# Tuning a minibinder against a Legionella NUDIX hydrolase

The target is a NUDIX family hydrolase from Legionella.

Target sequence: MDLIEKVTPKDAAVVVLHELSSDSLVLTQRSHTLRNHPGEICFPGGRWQVGDKNLYDTALRELQEELGIAPERIALQMELRPERTLSGYLIHPWLATIENLSPYHADKNEVAEVYYLPMGEIIKASNYQKIQVSRFGFTFTTYRFVASRHYVWGATARIMMQLIT

Starting minibinder: QPPIPVDGPPGGVYKDFTIEDQRDILRAIAQAKSKEDVLKYLNNLRRKAGGKYGEPIEFYLNLFGEPEMDPARFERLKAQARRNLQ

This is the structural model for those sequences.
């Protein structure tokens, strides 16, 4: 696909945020009051909007809105491959580091909880299982991360699988 | 041990999108001659609904609006729609 700088409304961006002090990835549970994907566990991020210079700036803006984390605290490592959600969003993930997530301030209108998933489990291929999911009369095969009691699946799990060593 | 959801996580409560609405859409898909016919049907339905269906309608529009959908993929989706009507 030949993408020009501006993206469609279906493009979104996330920060795959590695907290170095705990050697964990930071995920959020979406507020149960949100219109789309309420209560799902995903990386901090959101949709492109007017004023964003690029999708990485989108991801940083959303990180600051959701968790109160200033962009200066984040060190970009690399862009990961985009993954498509079942709802049709193309998620552009950026792997980045932060020394300590604290201090942060979760916006309760957007974030229900913050979760830490150990990198040591994320990098293991055996922690991912194929699952079938159904939406609106169609069935799809995707993946679930199984080394957590939390339900992490779909595009989020497939982004995590890019870190498998 | 908690059961693994087979339908995937809910996108919310879609009180205005009923099982009969879903069946009507699946029927239209199964009977369509082309993806353009499906997209025409869905756009018409979105216009009439005034946003009432939200995510369900956008899901179908995105699925059939894939720029790289070839005839074989379209026929497989039609077959799946037929199976889910039975």
């Amino acid at each position: 696909m030949d993408l020009i700088e501006k993206v469609t409304p279906k493009d979104a961006a996330v920060v795959v945020l590695h907290e170095l002090s705990s050697d964990s990835l930071v995920l959020t549970q979406r507020s149960h009051t949100l219109r789309n994907h309420p209560g799902e566990i995903c990386f901090p991020g959101g949709r492109w909007q007017v004023g964003d210079k690029n999708l990485y700036d989108t991801a940083l803006r959303e990180l600051q809105e959701e968790l109160g984390i200033a962009p200066e605290r984040i060190a970009l490592q690399m862009e990961l491959r985009p993954e498509r959600t079942l709802s049709g969003y193309l998620i552009h993930p950026w792997l980045a580091t932060i020394e300590n997530l604290s201090p942060y301030h979760a916006d309760k209108n957007e974030v229900a909880e913050v979760y830490y998933l150990p990198m040591g489990e994320i990098i293991k291929a055996s922690n991912y299982q194929k699952i079938q999911v159904s939406r609106f009369g169609f069935t799809f095969t995707t993946y679930r991360f199984v080394a957590s009691r939390h339900y992490v699946w779909g595009a989020t799990a497939r982004i995590m699988m890019q870190l498998i060593t | 041990q908690p059961p693994i959801p087979v339908d995937g996580p809910p996108g919310g409560v879609y009180k205005d999108f009923t099982i009969e609405d879903q069946r009507d859409i699946l029927r239209a898909i199964a009977q369509a001659k082309s993806k353009e016919d499906v997209l025409k049907y869905l756009n018409n339905l979105r216009r009439k609904a005034g946003g009432k269906y939200g995510e369900p309608i956008e899901f179908y529009l995105n699925l059939f609006g894939e720029p790289e959908m070839d005839p074989a993929r379209f026929e497989r989706l039609k077959a799946q729609a037929r199976r889910n009507l039975q």

Every structure and outcome here is a computed prediction, with no binding measurements behind it.

## 1. I4L and F64D

The binder's loop residue I4 grazes target Y151, and F64, in helix 3, rests against target F138. Do I4L and F64D together enhance binding?

No, predicted binding falls far below the starting design, and the variant cannot be placed reliably on the target. Putting a charge where two aromatic rings met is the likelier cause, though the substitutions are not tested separately.

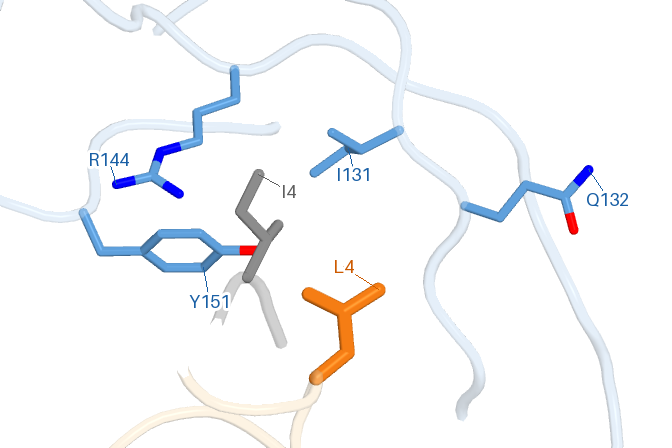
I4L laid onto the earlier pose near target I131, Q132, R144 and Y151, with the old side chain gray, the new one orange and target residues blue. Each close-up shows one of several predicted models, with close polar atoms joined by dashes; some don't hold up in repeat predictions, and the text doesn't count them.

## 2. G12S and F59W

Loop residue G12 has no lasting contact with the target, while F59 in helix 3 lies against target R135, F136, F138 and F140. Do G12S and F59W make a better, worse or equivalent binder?

An equivalent one, by prediction, so the starting design stays. S12 remains free, and W59 meets the same residues, suggesting room for a larger ring. The pose shifts, with binder E68 gaining a salt bridge to target R84 and binder N62 leaving target G88.

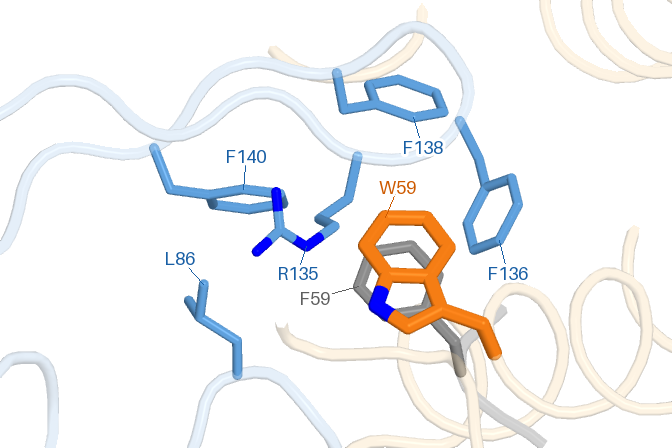
F59W with target L86, R135, F136, F138 and F140.

## 3. Y60V

Y60, in helix 3, touches target F136 and F138 and hydrogen-bonds to the F136 backbone. Where does Y60V land relative to the best design so far?

Below it in predicted binding, with no dependable pose. Valine has neither tyrosine's reach nor its hydroxyl, so it probably gives up both the packing and the hydrogen bond.

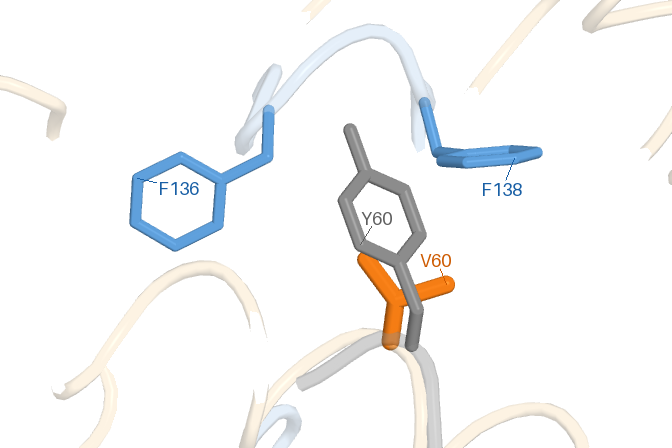
Y60V beside target F136 and F138.

## 4. F17V

The binder's loop residue F17 leans on target F136. Would F17V hurt binding?

Yes, it is predicted to hurt. V17 makes no sustained contact, presumably because it is too short to reach the target's ring.

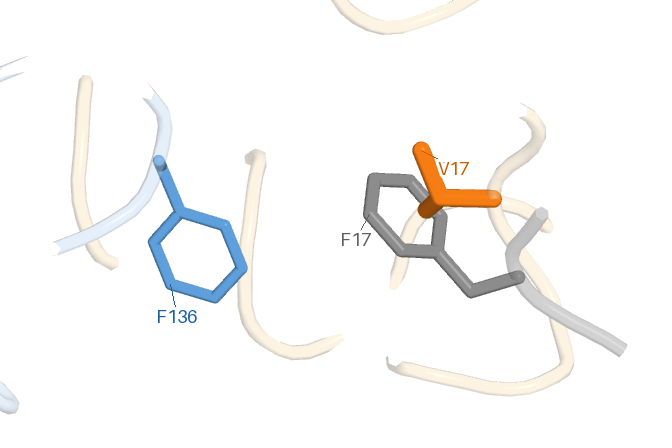
F17V beside target F136.

## 5. A81Q

A81, in helix 4, sits against target F138. True or false: with A81Q, the binder holds the target less well?

False, predicted binding is about the same, and the substitution is not kept. Q81 still touches F138 and adds a hydrogen bond to the target's G137 backbone. In a shifted pose, binder P9, P10 and Y14 pick up contacts, while Q80 loses its hold on target F138 and T139. The gains and losses may cancel.

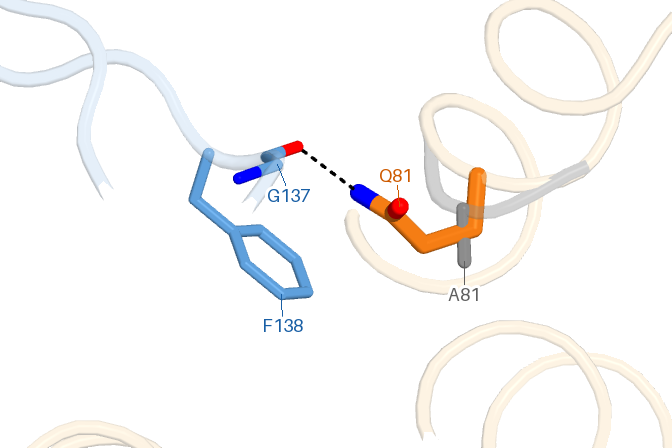
A81Q near target G137 and F138, with the old binder laid onto the new pose.

## 6. E55A

E55, in helix 3, forms a salt bridge with target R135. Does E55A enhance binding?

No, predicted binding is essentially unaltered, and E55 stays. The pose moves, and A55 only brushes target F136. The salt bridge seems to be worth little, as is common when water can compete for both charges.

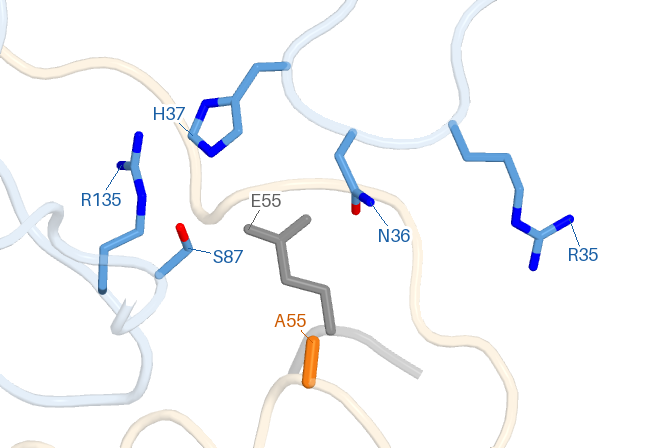
E55A with target R35, N36, H37, S87 and R135.

## 7. P10D

The binder's loop residue P10 has no regular partner on the target. Is the P10D variant better, worse or equivalent?

Equivalent in the prediction, so it is set aside. D10 finds no partner either, which may explain the indifference. The pose shifts, bringing binder V13 against target P38 and breaking the hydrogen bond from binder N84 to the target's G137 backbone.

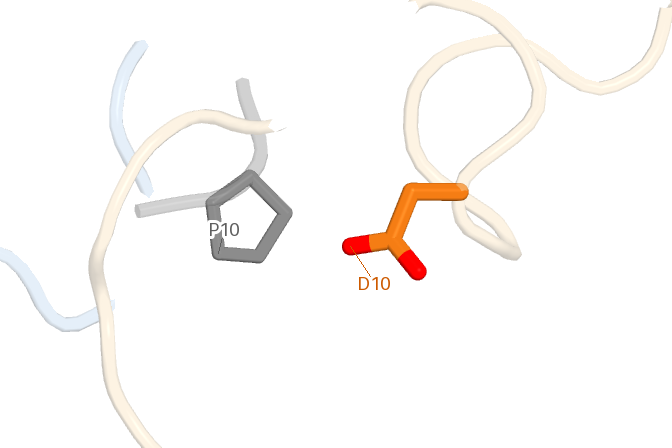
P10D, with the old binder laid onto the new pose and no target residue near enough to draw.

## 8. E66S

E66 lies in the loop after helix 3 and makes no persistent target contact. Where does E66S land?

Above the starting design in predicted binding, making it the best design so far. S66 also stays clear of the target, and binder N84 loses its hydrogen bond to target G137. The contacts do not explain the gain.

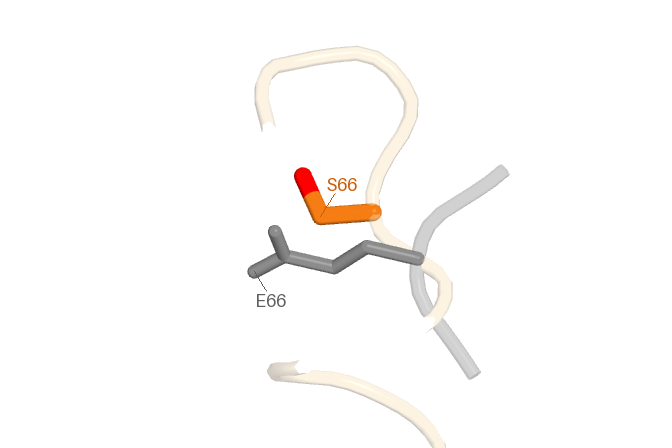
E66S, with no target residue near enough to draw.

## 9. P5M and P56K

In the E66S design, loop residue P5 rests on target W153, and P56 in helix 3 rests on target F136. Would P5M and P56K hurt?

Yes, binding is predicted to weaken. K56 still touches F136, but M5 leaves W153. As the pose shifts, binder E55 loses its salt bridge and N84 regains its hydrogen bond. Proline stiffens a backbone and fits well against aromatic rings, so either loss could matter.

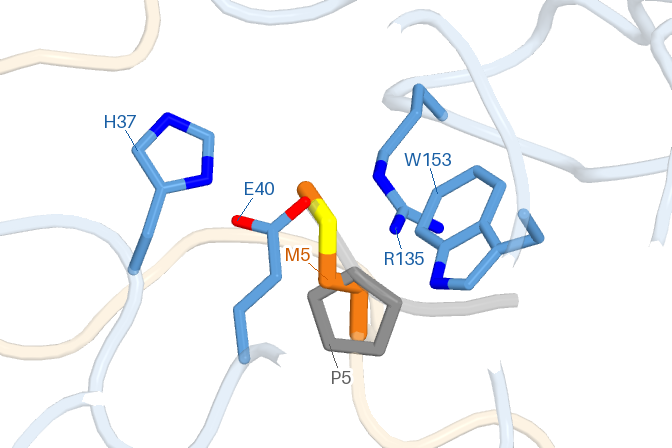
P5M with target H37, E40, R135 and W153.

## 10. Q1E and Y60V

The binder's N-terminal Q1 has no settled contact, while Y60 meets target F136 and F138. True or false: Q1E with Y60V binds less well than the best design so far?

True, and the predicted drop is large. V60 loses tyrosine's contacts. E1 hydrogen-bonds to target Q49 and E110, but sits near the like charges of target E62 and E65. Binder Q22 and N84 gain hydrogen bonds to target G137. Y60V already hurt alone, and charge repulsion may add to the damage.

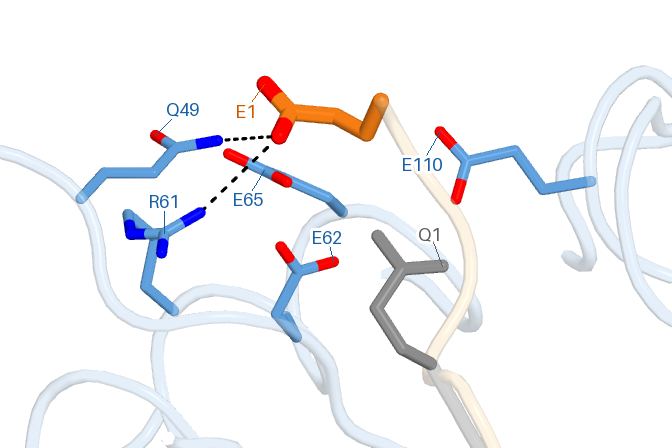
Q1E among target Q49, R61, E62, E65 and E110, with the old binder laid onto the new pose.

## 11. L26F

L26, in helix 1, presses against target F138. Does L26F enhance binding?

No, the prediction is essentially unchanged, and leucine stays. F26 touches target G137 as well as F138. Binder Q22 trades its packing against target F136 for a hydrogen bond to that residue's backbone, and N84 bonds to target G137. Leucine apparently supplies enough hydrophobic surface already.

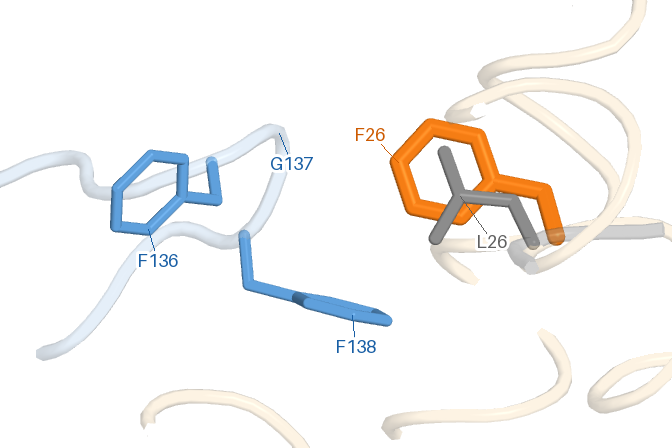
L26F beside target F136, G137 and F138.

## 12. D7E and E55K

Loop residue D7 lightly contacts target R135, the salt-bridge partner of binder E55. Do D7E and E55K give a better, worse or equivalent binder?

A better one, by prediction, and both join E66S in the best design so far. In a shifted pose, E7 makes a backbone hydrogen bond with target Y151, and K55 hydrogen-bonds to target N36. Either new link could contribute, and this variant cannot separate them.

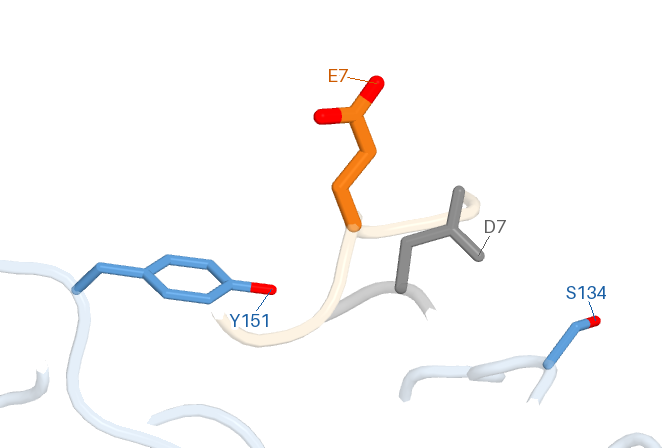
D7E near target S134 and Y151.

## 13. K55E

The binder's K55 now hydrogen-bonds to target N36. Where does K55E, which restores the original glutamate, land?

Below the best design so far in predicted binding. E55 holds no stable contact, not even its former salt bridge. Since E7 is still present, this isolates a benefit from lysine, plausibly through its bond to N36.

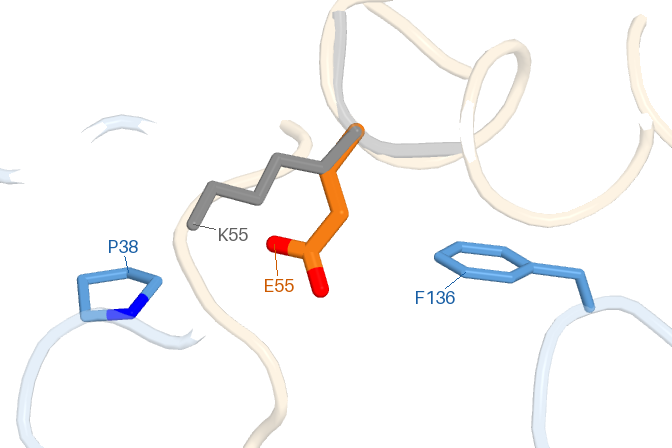
K55E near target P38 and F136, with the old binder laid onto the new pose.

## 14. Q1N and L26F

The binder's Q1 remains unengaged, and L26 sits against target F138. Would Q1N with L26F hurt?

Yes, the pair is predicted to hurt. N1 finds no partner, and F26 again touches target G137 and F138. Binder Q22 leaves target F136 and hydrogen-bonds to the G137 backbone. L26F alone was neutral in an earlier design, so the cause could be Q1N or a poorer fit of phenylalanine in this one.

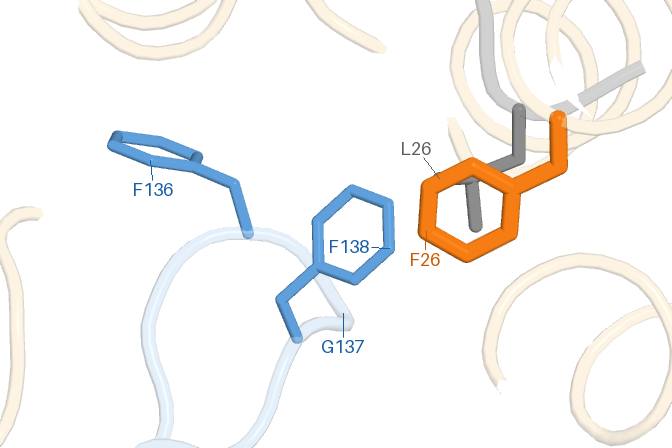
L26F with target F136, G137 and F138.

## 15. E7L and F64I

The binder's E7 has a backbone hydrogen bond with target Y151, and F64 touches target F138. True or false: E7L with F64I weakens binding?

False, it is predicted to bind about as well, and neither substitution is kept. L7 merely skims target Q132 and Y151, and I64 has no consistent contact. Neither original contact looks essential. The earlier drop with I4L and F64D may therefore owe more to aspartate's charge than to the missing ring.

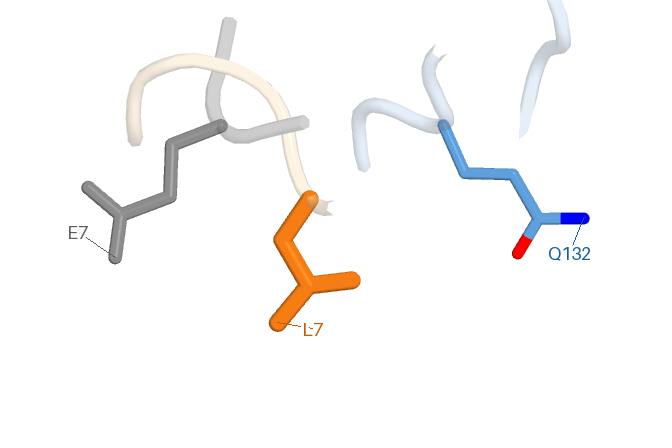
E7L near target Q132, with the old binder laid onto the new pose.

## 16. K55N

The binder's K55 reaches from helix 3 to hydrogen-bond with target N36. Does K55N enhance binding?

No, predicted binding is diminished. The pose shifts, and N55 only grazes target R35 and N36. Asparagine can donate hydrogen bonds too, so lysine's length or positive charge probably makes the difference.

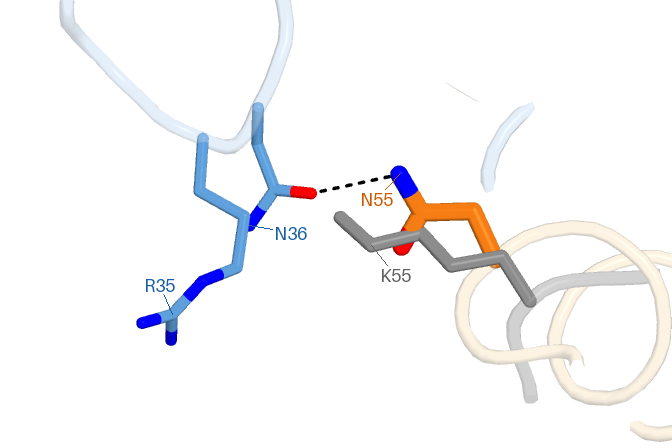
K55N beside target R35 and N36.

## 17. L77E

L77, in helix 4, nestles against target F138. Is the L77E variant better, worse or equivalent?

Far worse, according to the prediction. E77 still touches F138, but contact alone says little about fit. A carboxylate against a nonpolar ring probably loses water with nothing to compensate, and it may also disturb the binder's own packing.

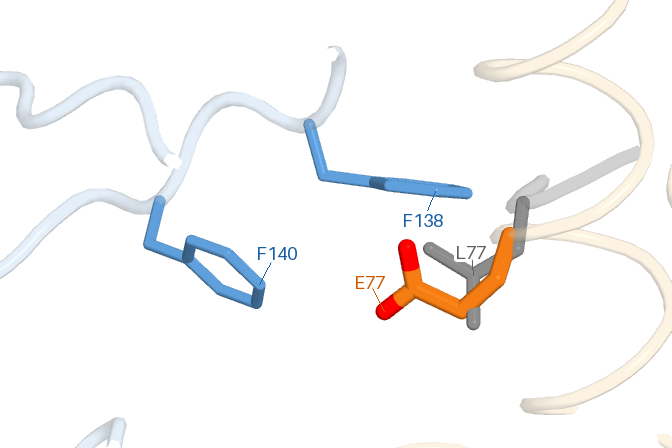
L77E beside target F138 and F140.

## 18. V6A and F59G

Loop residue V6 brushes target I131, Q132 and V133, while F59 lies against target R135, F136 and F140. Where do V6A and F59G land?

Far below the best design so far in predicted binding, and no reliable pose emerges. F59G is the stronger suspect, since glycine removes a large contact surface and tends to destabilize helices, but V6A may contribute.

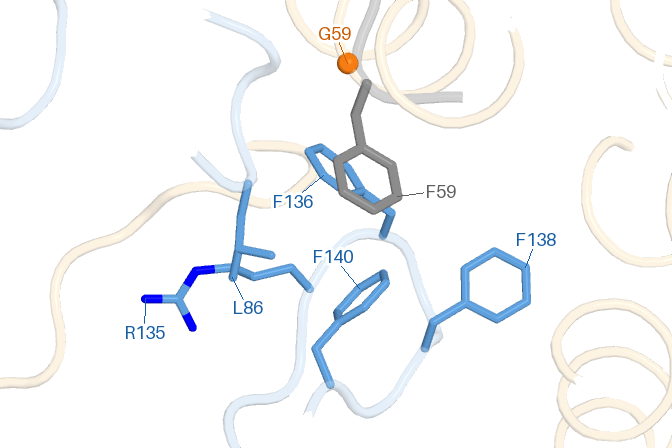
F59G with target L86, R135, F136, F138 and F140.

## What this target wants

The best design overall comes from variant 12 and carries D7E, E55K and E66S. It is predicted to bind far better than the starting design, with a confidently modelled interface.

Final sequence: QPPIPVEGPPGGVYKDFTIEDQRDILRAIAQAKSKEDVLKYLNNLRRKAGGKYGKPIEFYLNLFGSPEMDPARFERLKAQARRNLQ

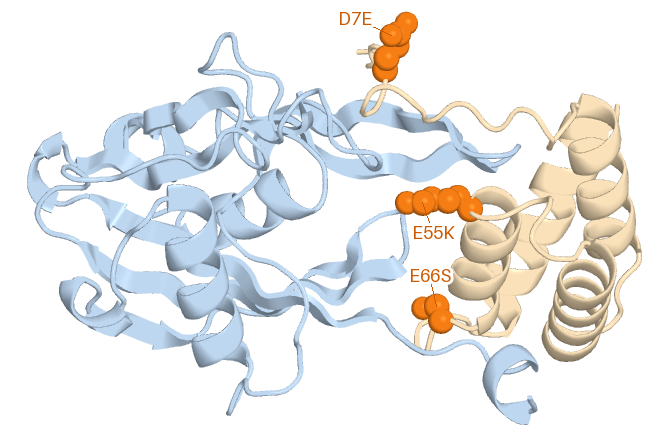
The final complex, with the target pale blue, the binder pale orange and side chains that differ from the start as orange spheres.

The predictions favor a largely hydrophobic cradle around target F136 and F138. Binder Y14, F17, Q22, P56, F59 and Y60 surround F136, while L26, I29, Y60, L63, F64, L77, Q80 and A81 surround F138. Binder F59 and L63 also cover target F140.

Within that cradle, the predictions favor large aromatics at binder positions 17, 59 and 60, with tyrosine at 60 also bonding to the target's backbone. They favor leucine at 77 and a nonpolar residue at 64. Extra bulk at 26, 59 or 81 brings no predicted gain.

At the edges, they favor lysine at binder position 55, within reach of target N36, and serine at 66, for reasons the contacts leave open. Position 7 looks more tolerant. The final model also links binder N62 to target S87 and binder E68 to target R84, though neither position was varied.

The changes to avoid, on these predictions, are shrinking the aromatics at 17, 59 and 60, placing acidic side chains against target F138, and replacing the prolines at 5 and 56 together.